Designing a nanobody against a DUF2087 domain

The target was a DUF2087 domain-containing protein from a Bacillota bacterium, possibly a single domain of the full protein.

Target sequence: MMDLLRQELKDYMDSEDRLLVWPCGRRYRDLALEYIASKFETGRSYTLQEVNAIINRFHSFDQAAMLRSELFENGLLDCTSDGSEYWKVGP

The binder was a nanobody of 116 residues, numbered here sequentially along its chain and not by an antibody scheme.

Starting design: QVQLQESGGGLVQAGGSLRLSCVASGRTSGDYQDVWFRQAPGKERKFVAAIHDGKTNYAESVKGRFTISRDNAKNTVHLQMNSLKPEDTAVYYCHSQLFNSSDDYWGKGTQVTVSS

Backbone model:
Amino acid sequence: MMDLLRQELKDYMDSEDRLLVWPCGRRYRDLALEYIASKFETGRSYTLQEVNAIINRFHSFDQAAMLRSELFENGLLDCTSDGSEYWKVGP
Amino acid sequence: QVQLQESGGGLVQAGGSLRLSCVASGRTSGDYQDVWFRQAPGKERKFVAAIHDGKTNYAESVKGRFTISRDNAKNTVHLQMNSLKPEDTAVYYCHSQLFNSSDDYWGKGTQVTVSS
Repeated sequence: MMDLLRQELKDYMDSEDRLLVWPCGRRYRDLALEYIASKFETGRSYTLQEVNAIINRFHSFDQAAMLRSELFENGLLDCTSDGSEYWKVGP
Repeated sequence: QVQLQESGGGLVQAGGSLRLSCVASGRTSGDYQDVWFRQAPGKERKFVAAIHDGKTNYAESVKGRFTISRDNAKNTVHLQMNSLKPEDTAVYYCHSQLFNSSDDYWGKGTQVTVSS
């Protein structure tokens, strides 16, 4: 899974595993979101700041808030109603 | 409605420079990500450089040699290409997207050929 995601996204990434651009088109955006979601551990709780820190480690176009919203809207992360706690959505 | 037109391509010797331009017409104001891609014959289109909100990113193969910039007053994005190599030979495409939107636009491309 991880190697396939990285291979599909290779032309959008640097040598430090960071996405360089928000990809064009739904397919590559979905792959980019799956890639970022893969960096979260199932069964762990994260603060907003911890979520942003993980997202910022794996992209370089300064859009952690947008990416976090996309992860939530695509069902890859979930959160409490007040946004104080996030977790990875399991299978 | 939105149209992107590239210019500035051509034939150049290795080690030379070219400056590409991409002029957008019919584009509403907004928060745009502008990107240069290139496509060599028989290969997939590959990312070269991007600019959004003043921040730039480059493919590793061009970092330090190419510079992307944007002139908002002229609705134009530039790619300054220095120290050109035969491997840089490709059709260069500009791409513009209203950030975090499904609306995107492509230019028709401009040929860059670098001879050894």

The site on the target was mostly made of loops, one stretch running from L20 to G25 and another from S60 to Q63. Helices supplied D11, Y12, R29, M66 and E70. The nanobody met this surface with its three CDR loops and part of its framework. Every structure and outcome below was computed, and no binding was measured. Each round made one substitution in the best design so far, called the template.

1. Y to L at position 58, in CDR2, left predicted binding essentially where it was. The tyrosine had only grazed target L20, and the leucine did the same, which suggested that this side chain contributed little. Elsewhere, binder N100 gained hydrogen bonds to target W22 and E70, while binder F99 lost contact with target F61. The starting design remained the template.

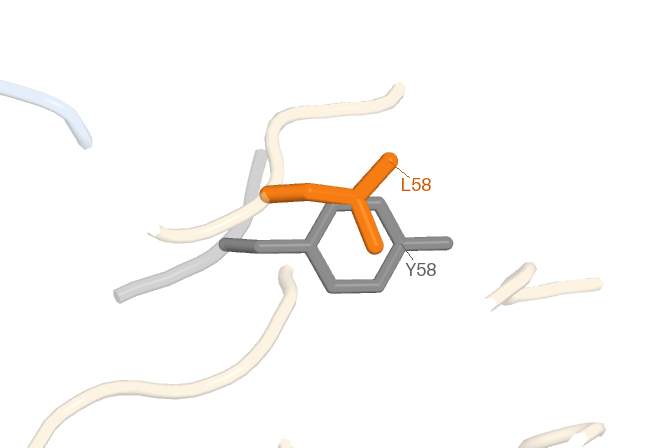
Y to L at position 58, with no target residue near enough to draw; in the close-ups, the old side chain is gray, the new one orange and target residues blue. In every panel, a dashed line is a polar contact in that particular model; the discussion ignores those that don't recur across predictions.

2. With K to I at position 55, in CDR2, affinity was estimated to be higher than the template's. The lysine had lain against target F61, and the isoleucine lay against both F61 and D62. A branched hydrocarbon plausibly suited the aromatic ring better than a flexible, charged chain did. Binder E60 also came up against target D14, binder N100 gained a hydrogen bond to target W22, and binder F99 lost contact with target F61. This variant became the template.

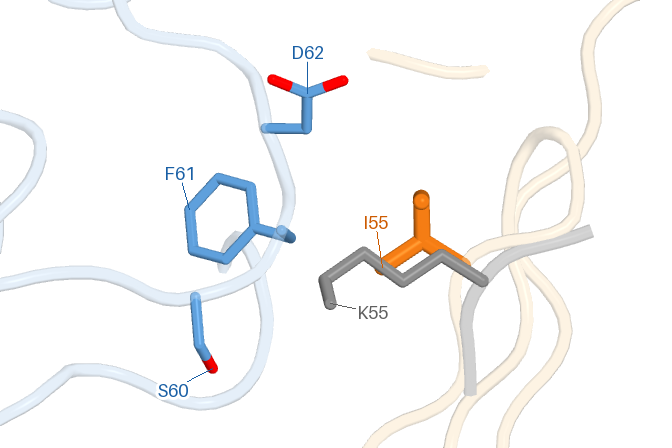
K to I at position 55, beside target S60, F61 and D62.

3. For N to L at position 57, in CDR2, the prediction was reduced binding. The asparagine had hydrogen-bonded to the backbone of target L20 and S60 and to the S60 side chain, linking both loop stretches of the site. Leucine had no polar side-chain atoms to offer, and the nanobody adopted a different pose in which L57 rested on target V21. The amide had probably helped to fix the binder's orientation. The substitution was dropped.

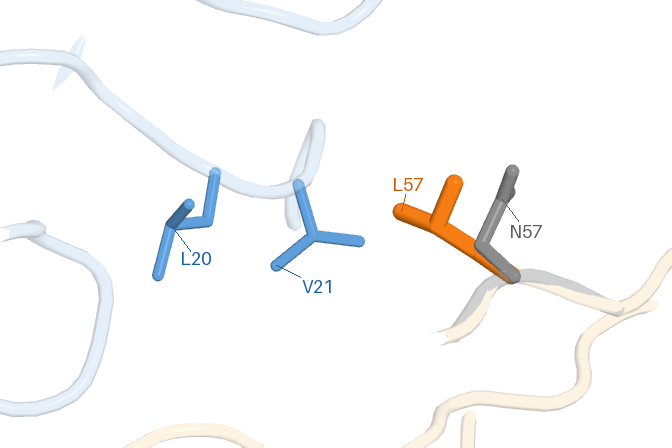
N to L at position 57, with target L20 and V21 and the old binder superimposed on the new pose.

4. With F to N at position 99, in CDR3, the binder's modelled hold on the target was weaker. The phenylalanine had nestled against target W22, Q63 and M66. The variant could not be placed reliably on the target, so its contacts were unknown. A small polar amide was presumably a poor replacement for a ring between tryptophan and methionine side chains. F99 stayed.

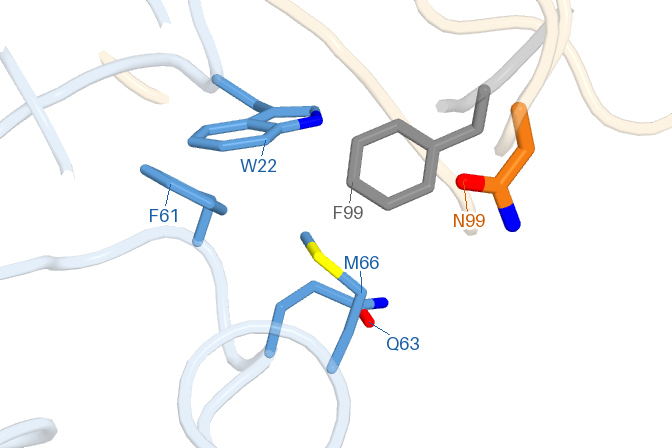
F to N at position 99, overlaid on the template's pose with target W22, F61, Q63 and M66.

5. With F to W at position 99, the predicted interaction lost a great deal of strength against the template. Tryptophan kept an aromatic surface to offer target W22, Q63 and M66, yet no dependable binding arrangement emerged. Aromatic character alone was evidently insufficient, and the larger double ring may not have fitted the space. The template was unchanged.

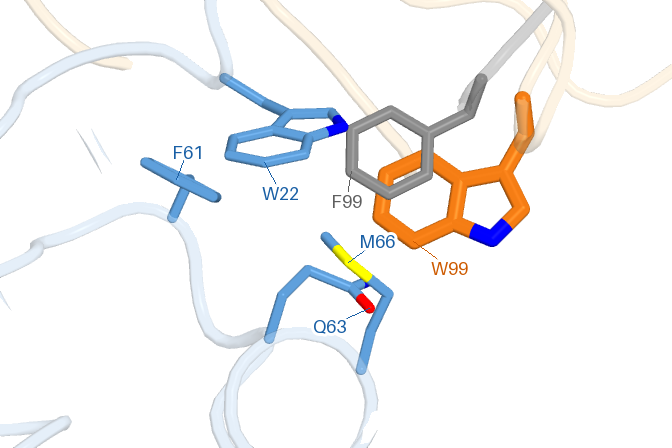
F to W at position 99, overlaid on the template's pose with target W22, F61, Q63 and M66.

6. N to E at position 100, in CDR3, pushed predicted binding downward. In the template, the asparagine formed hydrogen bonds with target W22 and E70. Glutamate would have brought a longer, negatively charged side chain toward E70, so repulsion was a reasonable explanation, although the variant's pose was too uncertain to confirm it. It was not kept.

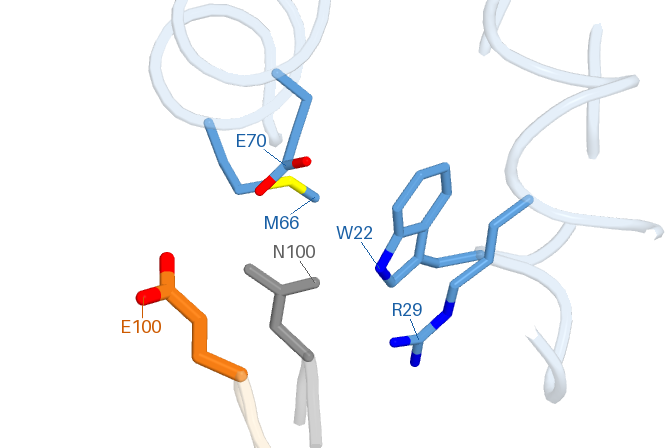
N to E at position 100, overlaid on the template's pose with target W22, R29, M66 and E70.

7. For Q to N at position 97, in CDR3, estimated affinity was far higher than the template's. The glutamine had rested on target C24, whereas the asparagine, one methylene shorter, only brushed target W22 and R29. The gains appeared elsewhere: binder D31 hydrogen-bonded to target Q63, binder Q33 settled against target W22, and binder V35 against target V21. Binder E60 left the like-charged target D14, and binder N100 lost its bond to target W22. The shorter side chain may have let CDR1 seat more closely. This variant became the template.

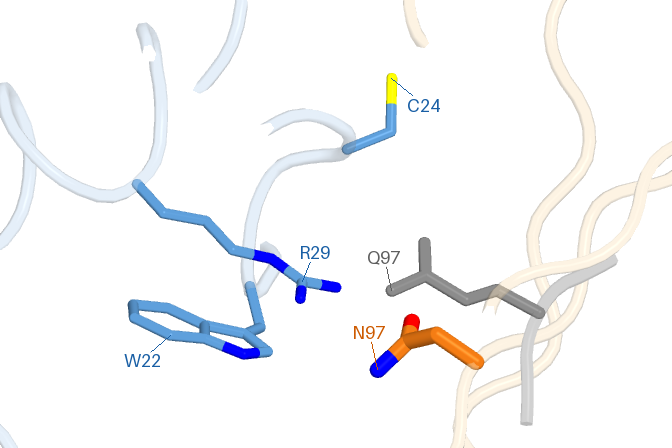
Q to N at position 97, near target W22, C24 and R29.

8. D to E at position 104, in CDR3, was predicted to reduce binding. The aspartate had scarcely reached target C24, and the longer glutamate pressed against it. Binder N97 also met C24, and binder N100 regained its bond to target W22. However, the three contacts that binder D31, Q33 and V35 had gained in round 7 disappeared. Extra bulk near C24 seemed to come at the expense of CDR1's fit, so D104 was retained.

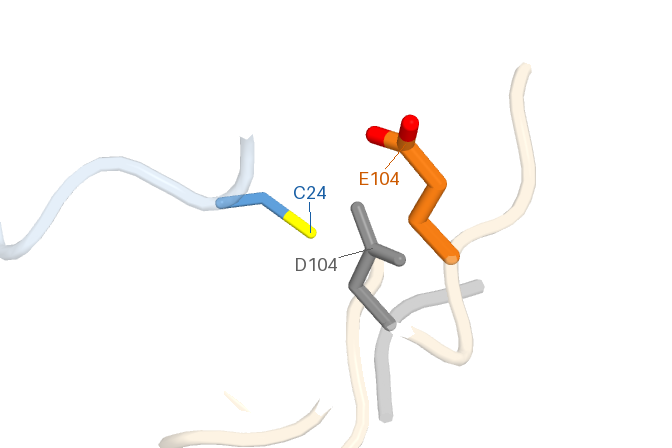
D to E at position 104, beside target C24.

9. With N to D at position 57, the binder's computed hold was much weaker, and no trustworthy pose was found. Aspartate has nearly the shape of asparagine, but it is charged and its side chain cannot donate a hydrogen bond. The network with target L20 and S60 probably needed that donor, since backbone carbonyls can only accept. N57 stayed.

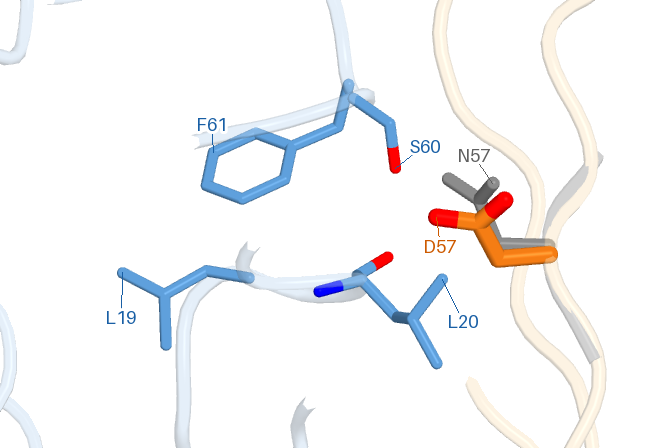
N to D at position 57, overlaid on the template's pose with target L19, L20, S60 and F61.

10. With Q to Y at position 33, in CDR1, the modelled interaction lost much of the template's strength. The glutamine had lain against target V21 and W22 while hydrogen-bonding to the W22 backbone. The variant's placement was unresolved, but a rigid, bulky ring was unlikely to reproduce the geometry of that bond. The substitution was discarded.

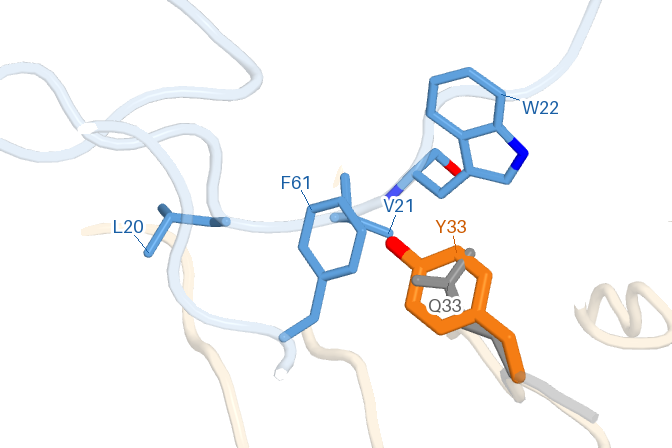
Q to Y at position 33, overlaid on the template's pose with target L20, V21, W22 and F61.

11. N to F at position 57 drove predicted binding sharply downward. Phenylalanine could make none of the side-chain hydrogen bonds to target L20 and S60, needed more room, and yielded no reliable pose. Together with the leucine and aspartate results, this pointed to a need for a small, neutral group able to both donate and accept. The template was kept.

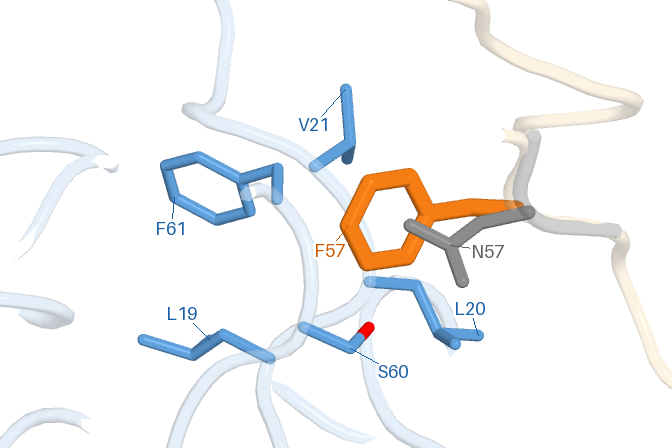
N to F at position 57, overlaid on the template's pose with target L19, L20, V21, S60 and F61.

12. With I to N at position 55, affinity was estimated to be far below the template's. The isoleucine had covered target F61 and D62. The asparagine still touched F61 and added hydrogen bonds to the backbone of target S60 and F61, while binder N100 bonded to target W22 and E70. Yet the round 7 contacts of binder D31, Q33 and V35 were lost. As in round 2, a nonpolar side chain appeared to suit this spot, and new hydrogen bonds did not compensate for its removal. I55 stayed.

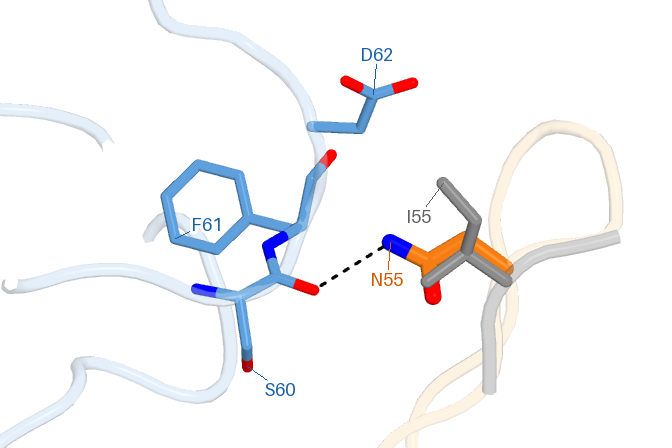
I to N at position 55, beside target S60, F61 and D62.

13. For H to L at position 95, in CDR3, the prediction was poorer binding. Both side chains lay against target C24, so that contact did not explain the difference. The backbone of binder F99 gained a hydrogen bond to target W22, and binder D104 met target C24 and bonded to the backbone of target G25. Meanwhile, binder Q33 lost its packing against target V21 and W22, which may have been the greater cost. H95 was retained.

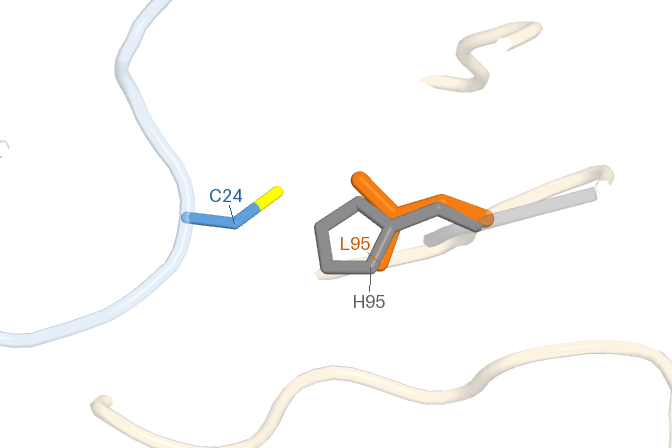
H to L at position 95, beside target C24.

14. With F to V at position 99, the binder's predicted hold was much weaker. In this template, the phenylalanine touched target W22, F61, Q63 and M66. Valine was hydrophobic too, but probably too short to span those residues, and the variant had no well-defined pose. It was dropped.

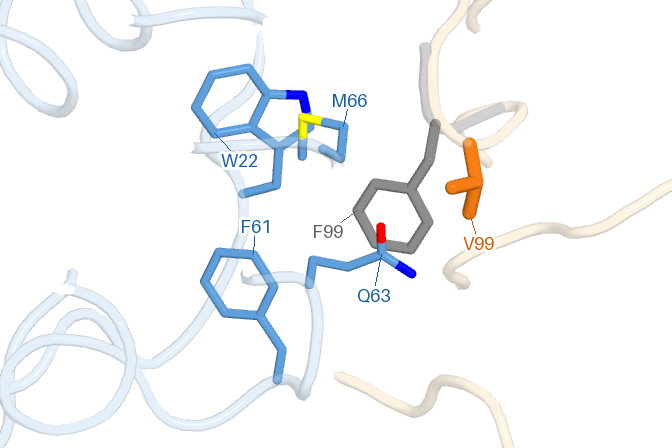
F to V at position 99, overlaid on the template's pose with target W22, F61, Q63 and M66.

15. With N to G at position 100, the computed interaction gained strength over the template. The asparagine by then had no consistent contact with the target, and the glycine came only marginally near target M66 and E70. Direct contacts therefore did not account for the gain. Glycine may have relieved crowding or let the loop bend more easily beside binder F99, which would also fit the poorer result with the bulkier glutamate. This variant became the template.

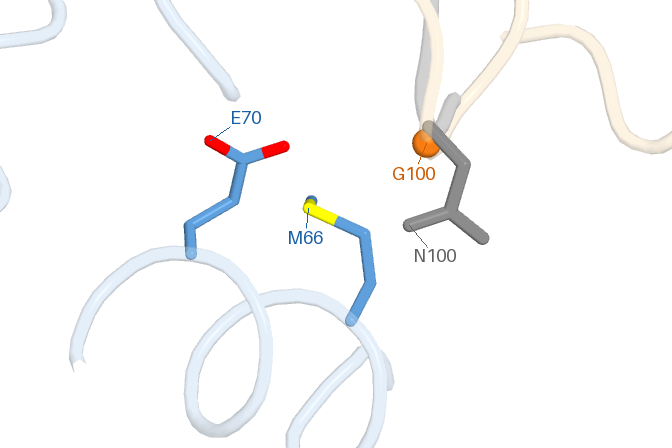
N to G at position 100, near target M66 and E70.

16. F to Y at position 99 sent predicted binding steeply downward and left the pose uncertain. Tyrosine added only a hydroxyl to the ring that had sat among target W22, F61, Q63 and M66. That group may have lacked room or a hydrogen-bonding partner. Like the other replacements here, it suggested a space closely matched to phenylalanine, which stayed.

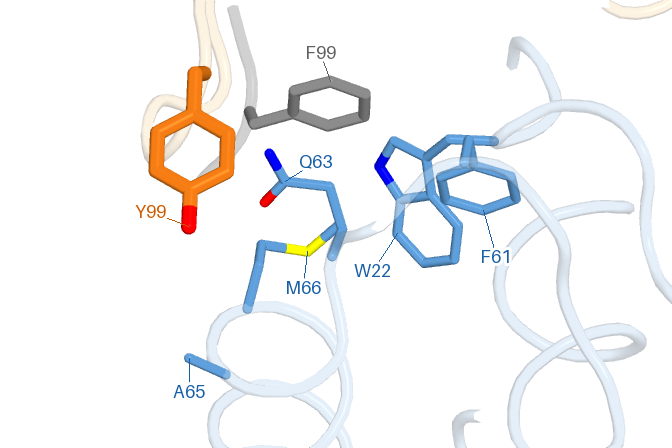
F to Y at position 99, overlaid on the template's pose with target W22, F61, Q63, A65 and M66.

17. For Q to I at position 33, estimated affinity was much lower than the template's. The glutamine had both rested on target W22 and hydrogen-bonded to its backbone. Isoleucine could offer only nonpolar contact, and the variant could not be positioned with confidence. As with tyrosine, loss of the flexible amide was the likely cause. The substitution was not kept.

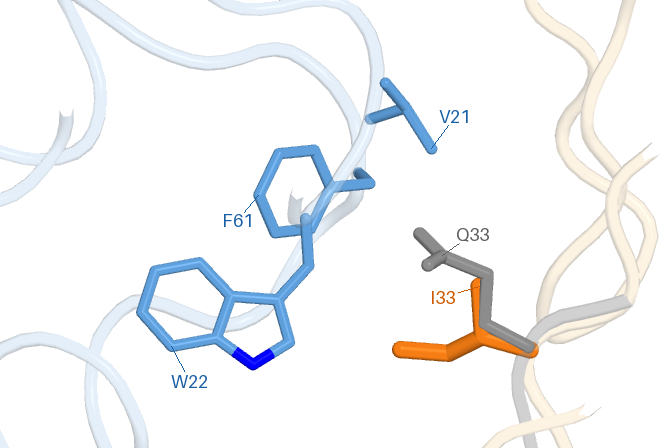
Q to I at position 33, overlaid on the template's pose with target V21, W22 and F61.

The best design overall was the template from round 15, which carried K to I at position 55, Q to N at position 97 and N to G at position 100. Its interface was modelled with confidence, and its predicted binding was far better than that of the starting design.

Final design: QVQLQESGGGLVQAGGSLRLSCVASGRTSGDYQDVWFRQAPGKERKFVAAIHDGITNYAESVKGRFTISRDNAKNTVHLQMNSLKPEDTAVYYCHSNLFGSSDDYWGKGTQVTVSS

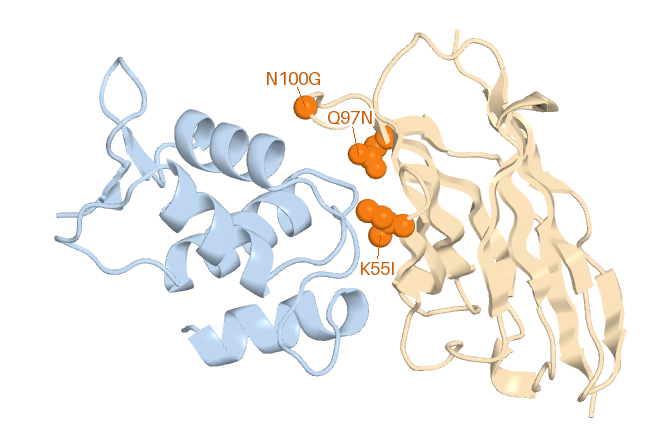
The final complex, with the target in pale blue, the binder in pale orange and the side chains that differ from the start as orange spheres.

Several binder positions supported this interface without being varied. V35, F37, F47, A50 and W106 together covered target Y12, L20, V21 and C24. K46 formed a salt bridge with target D11, D31 and H52 hydrogen-bonded to target Q63, and H52 also bonded to the backbone of target F61.

Among the binder positions tested, the predictions favored phenylalanine at 99 against target W22, F61, Q63 and M66, and neutral amides facing the target's backbone: glutamine at 33 for W22, and asparagine at 57 for L20 and S60. They also favored nonpolar isoleucine at 55 over target F61, histidine at 95 against target C24, and compact residues in the rest of CDR3, namely N97, G100 and D104. They disfavored changing the size or polarity of F99, replacing the amides at 33 and 57, putting a polar group at 55, and placing glutamate near target E70. Additional hydrogen bonds did not improve predicted binding when they came at the cost of CDR1's fit against target V21 and W22.